Scientist: The starting design is an antibody Fv against IsiD, a protein from Cyanophyceae.

The target sequence is: MTASITPERLAAFDEAMAAELARRLEEDDYPSPFDGLTDWHLMRALAIHRPELARPYVHLVDQEPFDED

The starting Fv is: VH: EVKLVESEGGLVQPGSSMKFSCTASGFTFSYNWMAWVRQVPGKGLEWVANITLKGKKTDYLDSLKSRFIISRDNAKNILYLQMSSLKSEDTATYYCARVGKFRGIDYWGQGTTLTVSS VL: DIVMTQSQKFMSTSVGDRVSVTCKASQNAGKFLAWYQQKPGQSPKALIYSASKRASGVPDRFTGSGSGTDFTLTINNVQSEDLAYFCQQKDSRRLTFGGGTKLEIK

Structure prediction before any mutation:
Amino acid sequence: MTASITPERLAAFDEAMAAELARRLEEDDYPSPFDGLTDWHLMRALAIHRPELARPYVHLVDQEPFDED
Amino acid sequence: EVKLVESEGGLVQPGSSMKFSCTASGFTFSYNWMAWVRQVPGKGLEWVANITLKGKKTDYLDSLKSRFIISRDNAKNILYLQMSSLKSEDTATYYCARVGKFRGIDYWGQGTTLTVSS
Amino acid sequence: DIVMTQSQKFMSTSVGDRVSVTCKASQNAGKFLAWYQQKPGQSPKALIYSASKRASGVPDRFTGSGSGTDFTLTINNVQSEDLAYFCQQKDSRRLTFGGGTKLEIK
């Protein structure tokens, strides 16, 4: 079961965690596309709720959105 | 407008090498995964290789892995395919392609034809 | 790798018909499936992405459906021209195409 994106989870992010998330998305470093989509949604949530952390990485989630809802 | 323009194709002998380039414009090249796809005339499409944003990861069709090298120059907005030890079965039209993260290929070049014949 | 199977290589039809092109994945592909149209002598053109979403400029007579392993492209009001349709899956960084289905318009 995929973990929920909660305010607590977003608040726990720091710069190193955001950079590792970005690395996985950039390199498509996943065993399946379902795992990649999960990280995509997490980065998008960071771009909305923690923009200071996501700002260097918004190009990974805003140019070709997969799931507009 | 997005454009992907492959370099001129050719007729080569078996065992030869060939390098295709693909010049990209109309989008931020360095933010996009890229691929090569080929097609034998009248036949289906075959993925050849892809490359991530900064070129750190590449993947190939297993049968081509030892002979084909995909690369990119993000300063010049050019995608490359280096092909060596060419065989008659490599005869095809080669397409430069932009790959979305989850959408598959969202833009195709016009294609360039390689003919490998004695 | 996921194998993509289009069991019908050729389908005969007429202008104005409704046609369904099928594609089967060997493993669960979720909604990670695209459809491409190719006219003779031309490069492929994106038609459907994410199983059911139309690419920009694609008329609504093209409809994609399915998830998991069974996918369908429905073409309403078939128009003249020999056209080929290919499904495609992206699994991590690798791409796999179906063998293609060619419509033969009588």
């Amino acid at each position: 079961m995929t973990a929920s994106i909660t305010p607590e989870r977003l608040a726990a992010f720091d710069e190193a965690m955001a950079a590792e998330l970005a690395r996985r998305l950039e390199e498509d470093d996943y065993p399946s596309p379902f795992d990649g989509l999960t990280d995509w949604h997490l980065m998008r949530a960071l771009a909305i709720h923690r923009p200071e952390l996501a700002r260097p990485y918004v190009h990974l989630v805003d140019q070709e959105p997969f799931d507009e809802d | 407008e997005v454009k992907l323009v492959e370099s001129e194709g050719g007729l080569v002998q078996p065992g030869s090498s060939m390098k295709f380039s693909c010049t990209a414009s109309g989008f931020t090249f360095s933010y996009n995964w890229m691929a090569w796809v080929r097609q034998v005339p009248g036949k289906g499409l075959e993925w050849v290789a892809n490359i991530t944003l900064k070129g750190k990861k590449t993947d190939y069709l297993d049968s081509l892995k030892s002979r084909f090298i995909i690369s990119r120059d993000n300063a010049k907005n050019i995608l490359y395919l280096q092909m060596s030890s060419l065989k008659s079965e490599d005869t095809a039209t080669y397409y430069c392609a932009r790959v979305g993260k989850f959408r598959g290929i969202d833009y195709w070049g016009q294609g360039t034809t390689l003919t490998v014949s004695s | 790798d996921i194998v993509m199977t289009q069991s019908q290589k050729f389908m005969s039809t007429s202008v104005g018909d409704r046609v369904s092109v099928t594609c089967k994945a060997s493993q669960n592909a979720g909604k990670f499936l695209a459809w491409y149209q190719q006219k003779p002598g031309q490069s492929p053109k994106a038609l459907i992405y994410s199983a059911s979403k139309r690419a920009s400029g694609v008329p609504d007579r093209f409809t994609g459906s399915g998830s998991g392993t069974d996918f369908t492209l429905t073409i309403n009001n078939v128009q003249s021209e020999d056209l080929a349709y290919f499904c495609q899956q992206k699994d991590s960084r690798r791409l796999t195409f179906g063998g293609g289905t060619k419509l033969e318009i009588k």

How does it sit?

Colleague: Every structure here is a prediction, and computation also decides whether a mutation strengthens, weakens or maintains binding. Numbering is sequential along each chain. I label binder residues VH or VL, and unlabelled residues are the target's.

CDR-H2 and CDR-L3 face the acidic stretch from Glu26 to Asp29, where VH Lys54, VH Lys57 and VL Lys90 form salt bridges. VH Phe102 and VL Phe32 cover a hydrophobic patch that includes Phe34, Leu37, Trp40 and Phe66, while VH Tyr31 rests against His59.

Scientist: What does VH L53T do?

Colleague: Predicted affinity decreases. Threonine still touches Glu26, as leucine does, and adds a hydrogen bond to its backbone, but VH Lys101 loses contact with Leu60. The new bond apparently doesn't compensate.

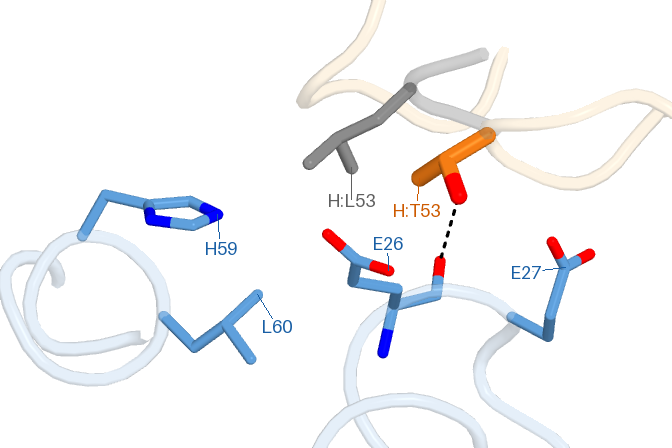
VH L53T near Glu26 and Glu27, with the old side chain gray, the new one orange and target residues blue. Here and below, any dashes link polar atoms that lie close in one sampled model; a bond that most other predictions lack is treated as absent in the text.

Scientist: And VH F102L, in CDR-H3?

Colleague: That mutant is far inferior by the score. Phenylalanine lies against Gly36, Leu37, Trp40 and Phe66, whereas leucine yields no reliable binding pose. Hydrophobicity alone seems insufficient here.

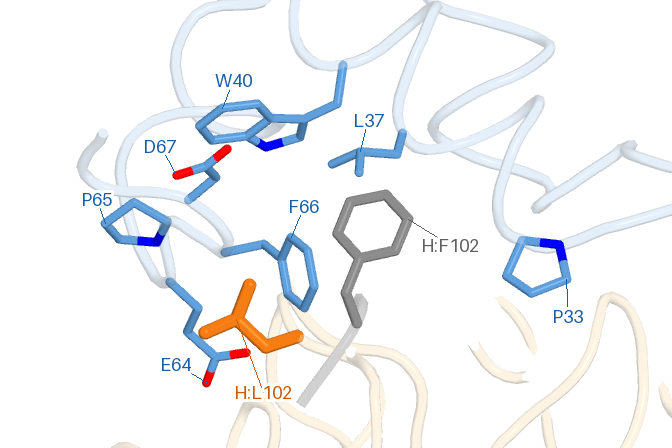
VH L102 from the F102L mutant, overlaid on the earlier pose near Leu37, Trp40 and Phe66.

Scientist: What about VH R98I with VL R93K?

Colleague: Predicted affinity decreases sharply, and the Fv can't be placed with confidence. VH Arg98 has no consistent target contact, while VL Arg93 hydrogen-bonds to the backbone of Glu27 and Asp28. Lysine may not reproduce those bonds, but either mutation could be responsible.

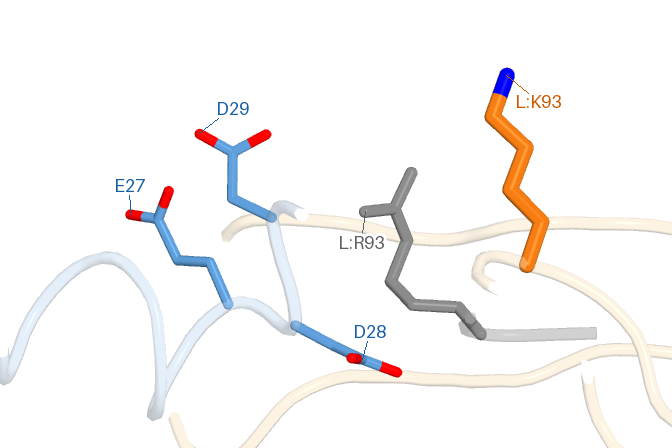
VL R93K overlaid on the earlier pose beside Glu27, Asp28 and Asp29.

Scientist: Suppose we combine VH K57R and VL F32H?

Colleague: The pair is much inferior by the score, with an uncertain pose. The lysine pairs with Glu27 and Asp29, and the phenylalanine covers Pro33, Phe34, Leu37 and Phe66. Polar histidine may suit that patch poorly, though the two effects can't be separated.

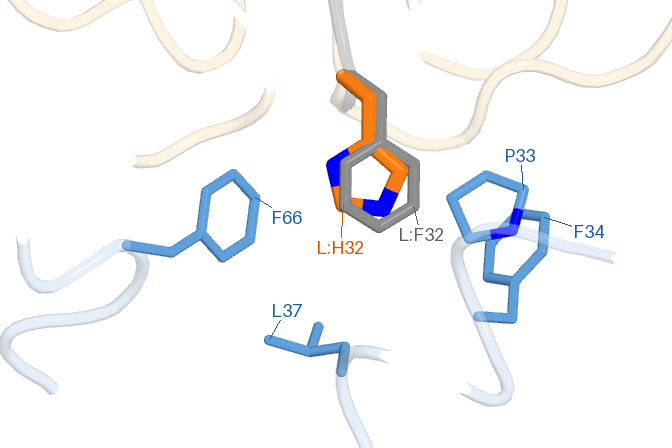
VL F32H overlaid on the earlier pose near Pro33, Phe34, Leu37 and Phe66.

Scientist: How does VH F102M fare?

Colleague: There is a large decrease in predicted affinity, again without a trustworthy pose. Neither flexible methionine nor branched leucine replaces phenylalanine, suggesting that the surface around Trp40 and Phe66 needs a broad, flat ring.

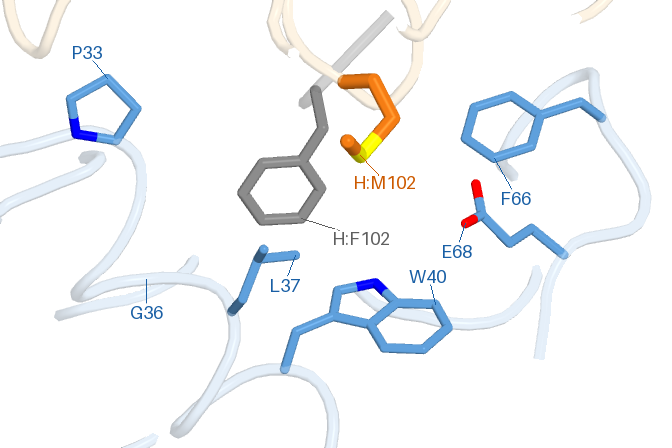
VH F102M with Leu37, Trp40 and Phe66.

Scientist: And next door, VH K101R?

Colleague: Predicted affinity increases, making this the best design so far. Lysine only leans on Leu60. Arginine lies against Leu25 and Trp40 and hydrogen-bonds to the Leu25 backbone, while the backbone of VH residues 101 to 103 bonds to Glu64. This probably anchors the loop better, although VH Lys57 loses its salt bridge to Asp29.

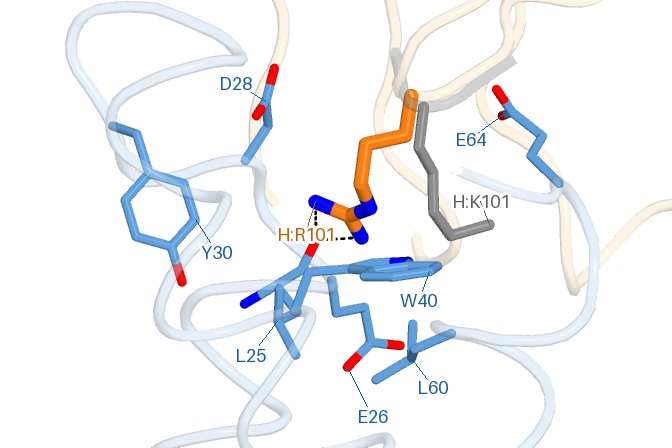
VH K101R among Leu25, Trp40, Leu60 and Glu64.

Scientist: Keeping that, what if we add VH W33R and VH G100L?

Colleague: The mutant is superior by the score and becomes the best design so far, so both are carried forward. Tryptophan touches Asp28 and bonds to the Glu26 backbone. Arginine keeps that bond, adds one to the Leu25 backbone, and forms salt bridges with Asp28 and Glu64, as VH Arg101 now does too. The leucine only grazes Gln63 and Glu64. Positive charge between two acids is a plausible explanation, but neither mutation is tested alone.

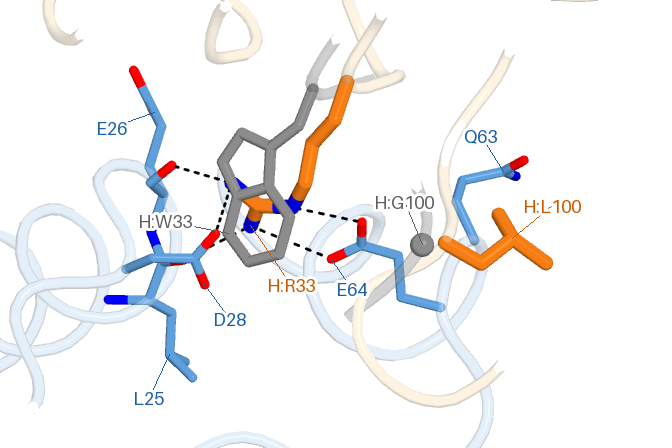
VH W33R and VH G100L with Leu25, Glu26, Asp28, Gln63 and Glu64.

Scientist: What happens with VH K56R?

Colleague: Predicted affinity is essentially unchanged, and the lysine stays. Both side chains merely brush Glu27, so the swap probably has little to act on.

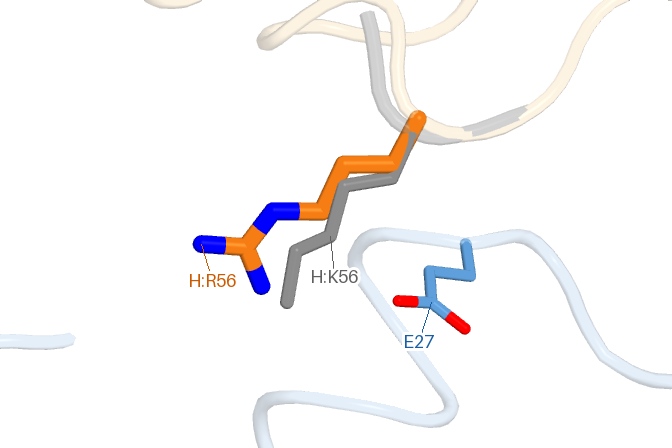
VH K56R beside Glu27.

Scientist: And VH K56R together with VL Y49F?

Colleague: This combination is inferior by the score. The arginine now forms a salt bridge with Glu26, but framework residue VL 49 loses its contact with Asp67, and VL Ser50 loses its hydrogen bond to the same aspartate. Since VH K56R alone is neutral, suspicion falls on VL Y49F.

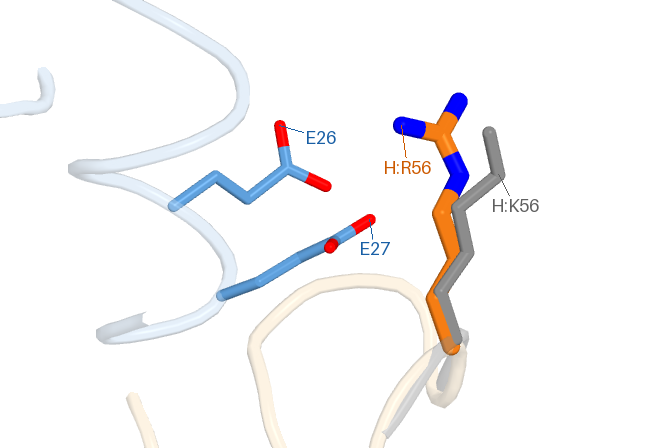
VH K56R with Glu26 and Glu27.

Scientist: How about VH Y31H with VL S50G?

Colleague: Predicted affinity decreases. Tyrosine contacts both His59 and Gln63 in the best design so far, while histidine packs only against His59. Glycine has no hydroxyl for the bond to Asp67. Either loss could matter.

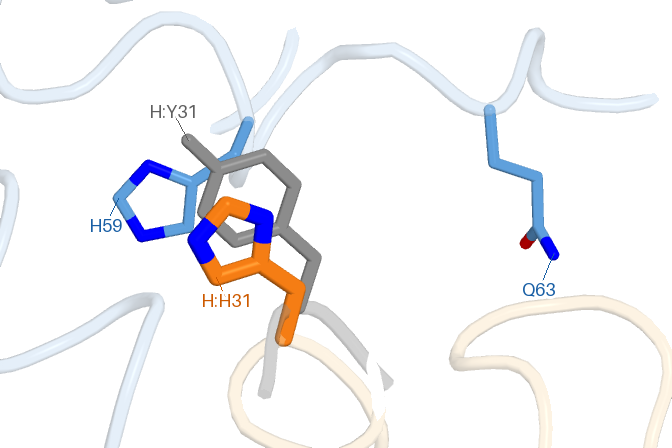
VH Y31H with His59 and Gln63.

Scientist: And VH Y31H alone?

Colleague: By the score it is also inferior. Histidine keeps His59, and its backbone bonds to Gln63, but VH Arg33 loses its salt bridge to Glu64. The smaller, more polar ring may support the neighbouring contacts less well.

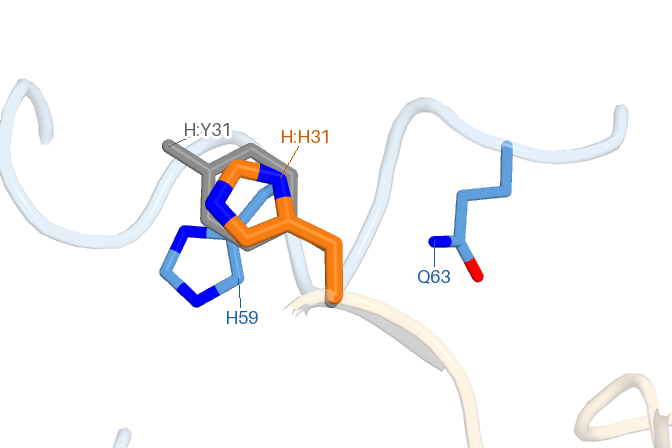
VH Y31H on its own beside His59 and Gln63.

Scientist: What does VL Y49F do by itself?

Colleague: It decreases predicted affinity. The contact with Asp67 disappears, along with the salt bridge from VH Arg103 to that residue. Only a hydroxyl is removed, so it probably helps hold the target's acidic tail.

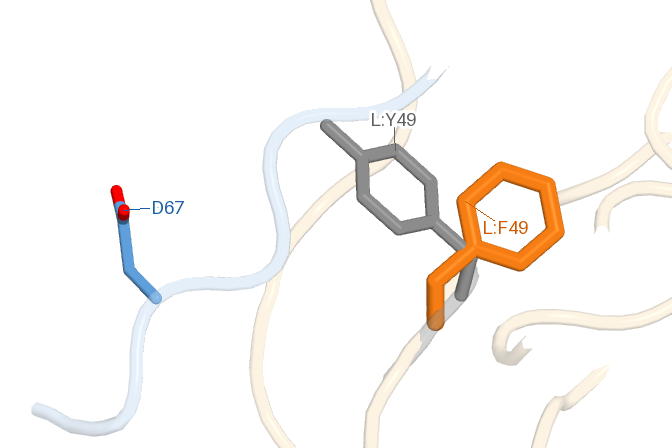
VL Y49F near Asp67.

Scientist: What about VH Y31F plus VH R101Q?

Colleague: The mutant is about level by the score and isn't adopted. Phenylalanine keeps His59 but gives up Gln63. Glutamine forfeits arginine's salt bridges, yet retains the bond to the Leu25 backbone and hydrogen-bonds to Asp28. Charge at VH 101 may therefore be dispensable, though the two mutations could offset each other.

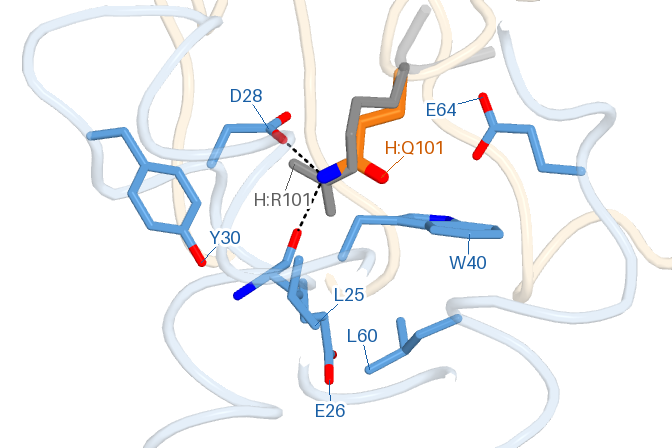
VH R101Q with Leu25, Asp28 and Glu64.

Scientist: And VH L100Y?

Colleague: Predicted affinity decreases. Tyrosine, like leucine, hardly reaches Gln63 and Glu64, while VH Arg101 loses its packing and salt bridge with Glu64. The extra bulk may disturb the loop without adding useful contact.

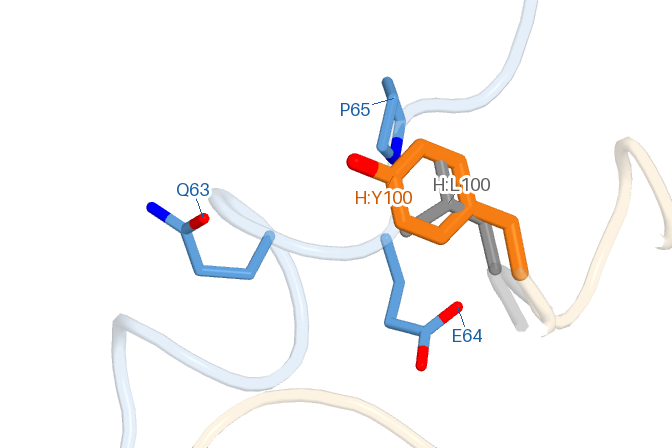
VH L100Y near Gln63, Glu64 and Pro65.

Scientist: Suppose VL F32Y comes with VL Y49H?

Colleague: That is far inferior by the score. The new tyrosine still covers Pro33 and Phe34, but histidine loses Asp67, and VH Arg33 lets go of Glu64 and the Glu26 backbone. These contacts don't clearly explain so large a drop or apportion it between the mutations.

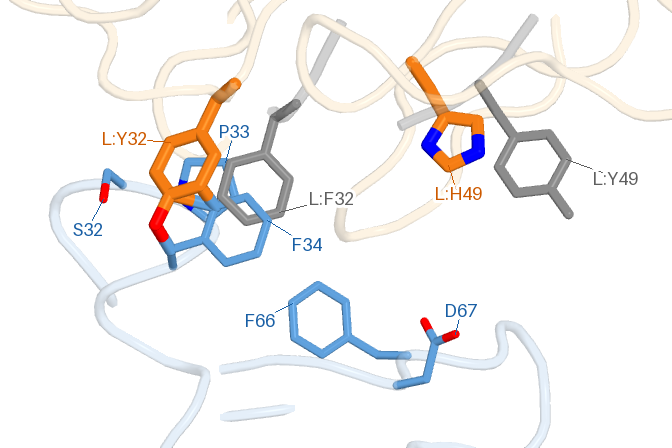
VL F32Y and VL Y49H with Pro33, Phe34, Phe66 and Asp67.

Scientist: How does VL F32M compare?

Colleague: A decrease in predicted affinity follows. Methionine keeps Pro33 but loses Phe34, and VH Arg33 again loses its salt bridge to Glu64. A nonpolar ring seems to fit this spot better than a flexible chain.

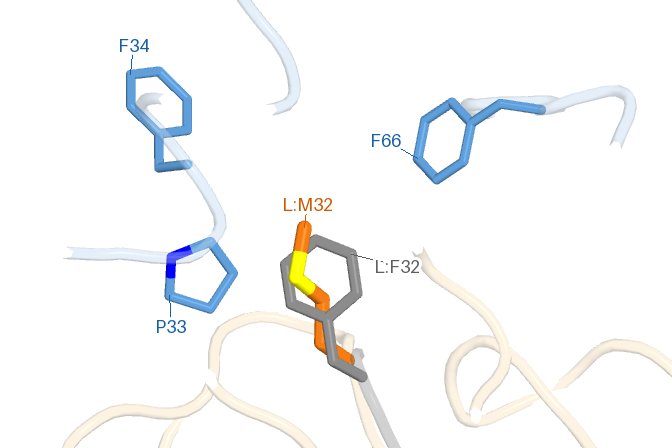
VL F32M with Pro33, Phe34 and Phe66.

Scientist: What about VH R101Y?

Colleague: It comes out inferior by the score. Tyrosine touches and hydrogen-bonds to Asp28, but loses arginine's contacts with Leu25 and Glu64, and VH Arg33 loses its salt bridge to Asp28. Arginine and glutamine both bond to the Leu25 backbone, which may be what tyrosine lacks.

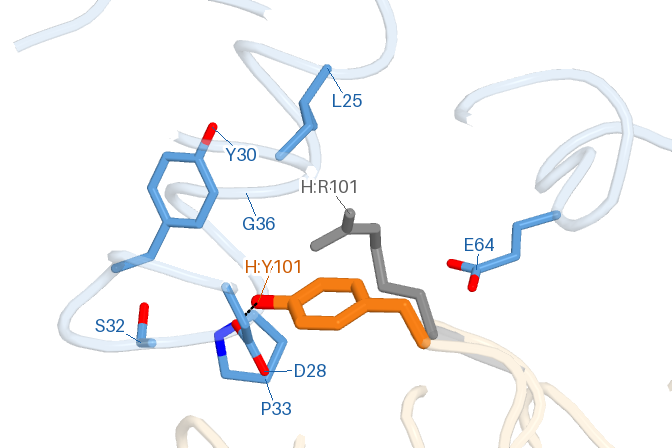
VH R101Y with Leu25, Asp28 and Glu64.

Scientist: And VH R101G?

Colleague: Predicted affinity decreases steeply. Glycine keeps none of arginine's contacts with Leu25, Asp28 and Glu64, and VH Arg33 also loses Glu64. Removing the side chain probably both dismantles this polar network and loosens the loop.

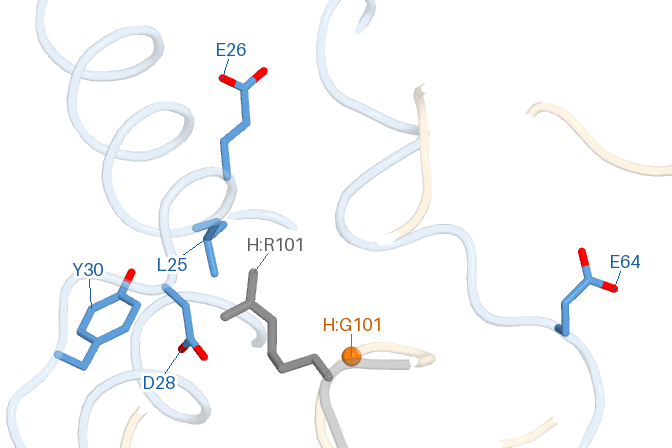
VH R101G with Leu25, Asp28 and Glu64.

Scientist: Which design is best overall?

Colleague: The one carrying VH W33R, VH G100L and VH K101R. It is far superior to the start by the score, though its modelled interface is only moderately confident.

Its sequence is: VH: EVKLVESEGGLVQPGSSMKFSCTASGFTFSYNRMAWVRQVPGKGLEWVANITLKGKKTDYLDSLKSRFIISRDNAKNILYLQMSSLKSEDTATYYCARVLRFRGIDYWGQGTTLTVSS VL: DIVMTQSQKFMSTSVGDRVSVTCKASQNAGKFLAWYQQKPGQSPKALIYSASKRASGVPDRFTGSGSGTDFTLTINNVQSEDLAYFCQQKDSRRLTFGGGTKLEIK

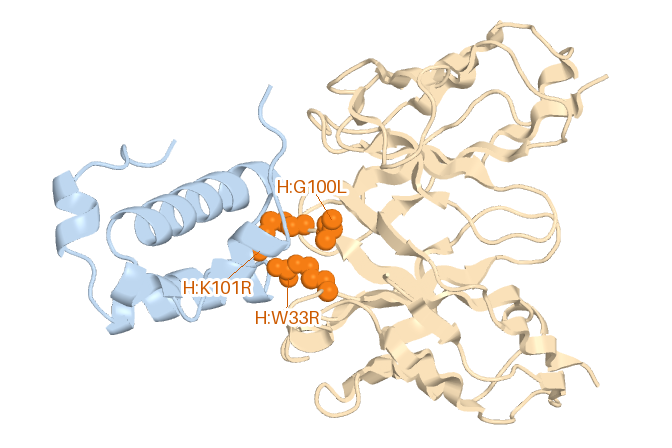
The whole final complex, with the target pale blue, the binder pale orange and side chains that differ from the start as orange spheres.

Scientist: So what does this target want from a binder?

Colleague: The predictions favor long hydrogen-bond donors at VH 33 and VH 101, reaching the Leu25 backbone and the acids Asp28 and Glu64. Arginine fills both positions in the best design, though glutamine may serve at VH 101. Basic residues such as VH Lys54, VL Lys90 and VL Arg93 surround this core.

They also favor phenylalanine at VH 102, against Leu37, Trp40 and Phe66, and at VL 32, against Pro33 and Phe34. At the edges, they prefer tyrosine at VL 49 beside Asp67, tyrosine or possibly phenylalanine at VH 31 beside His59, and leucine over threonine at VH 53.

The changes to avoid are aliphatic replacements for either central phenylalanine, glycine or tyrosine at VH 101, tyrosine at VH 100, histidine at VH 31, and loss of the VL Tyr49 hydroxyl.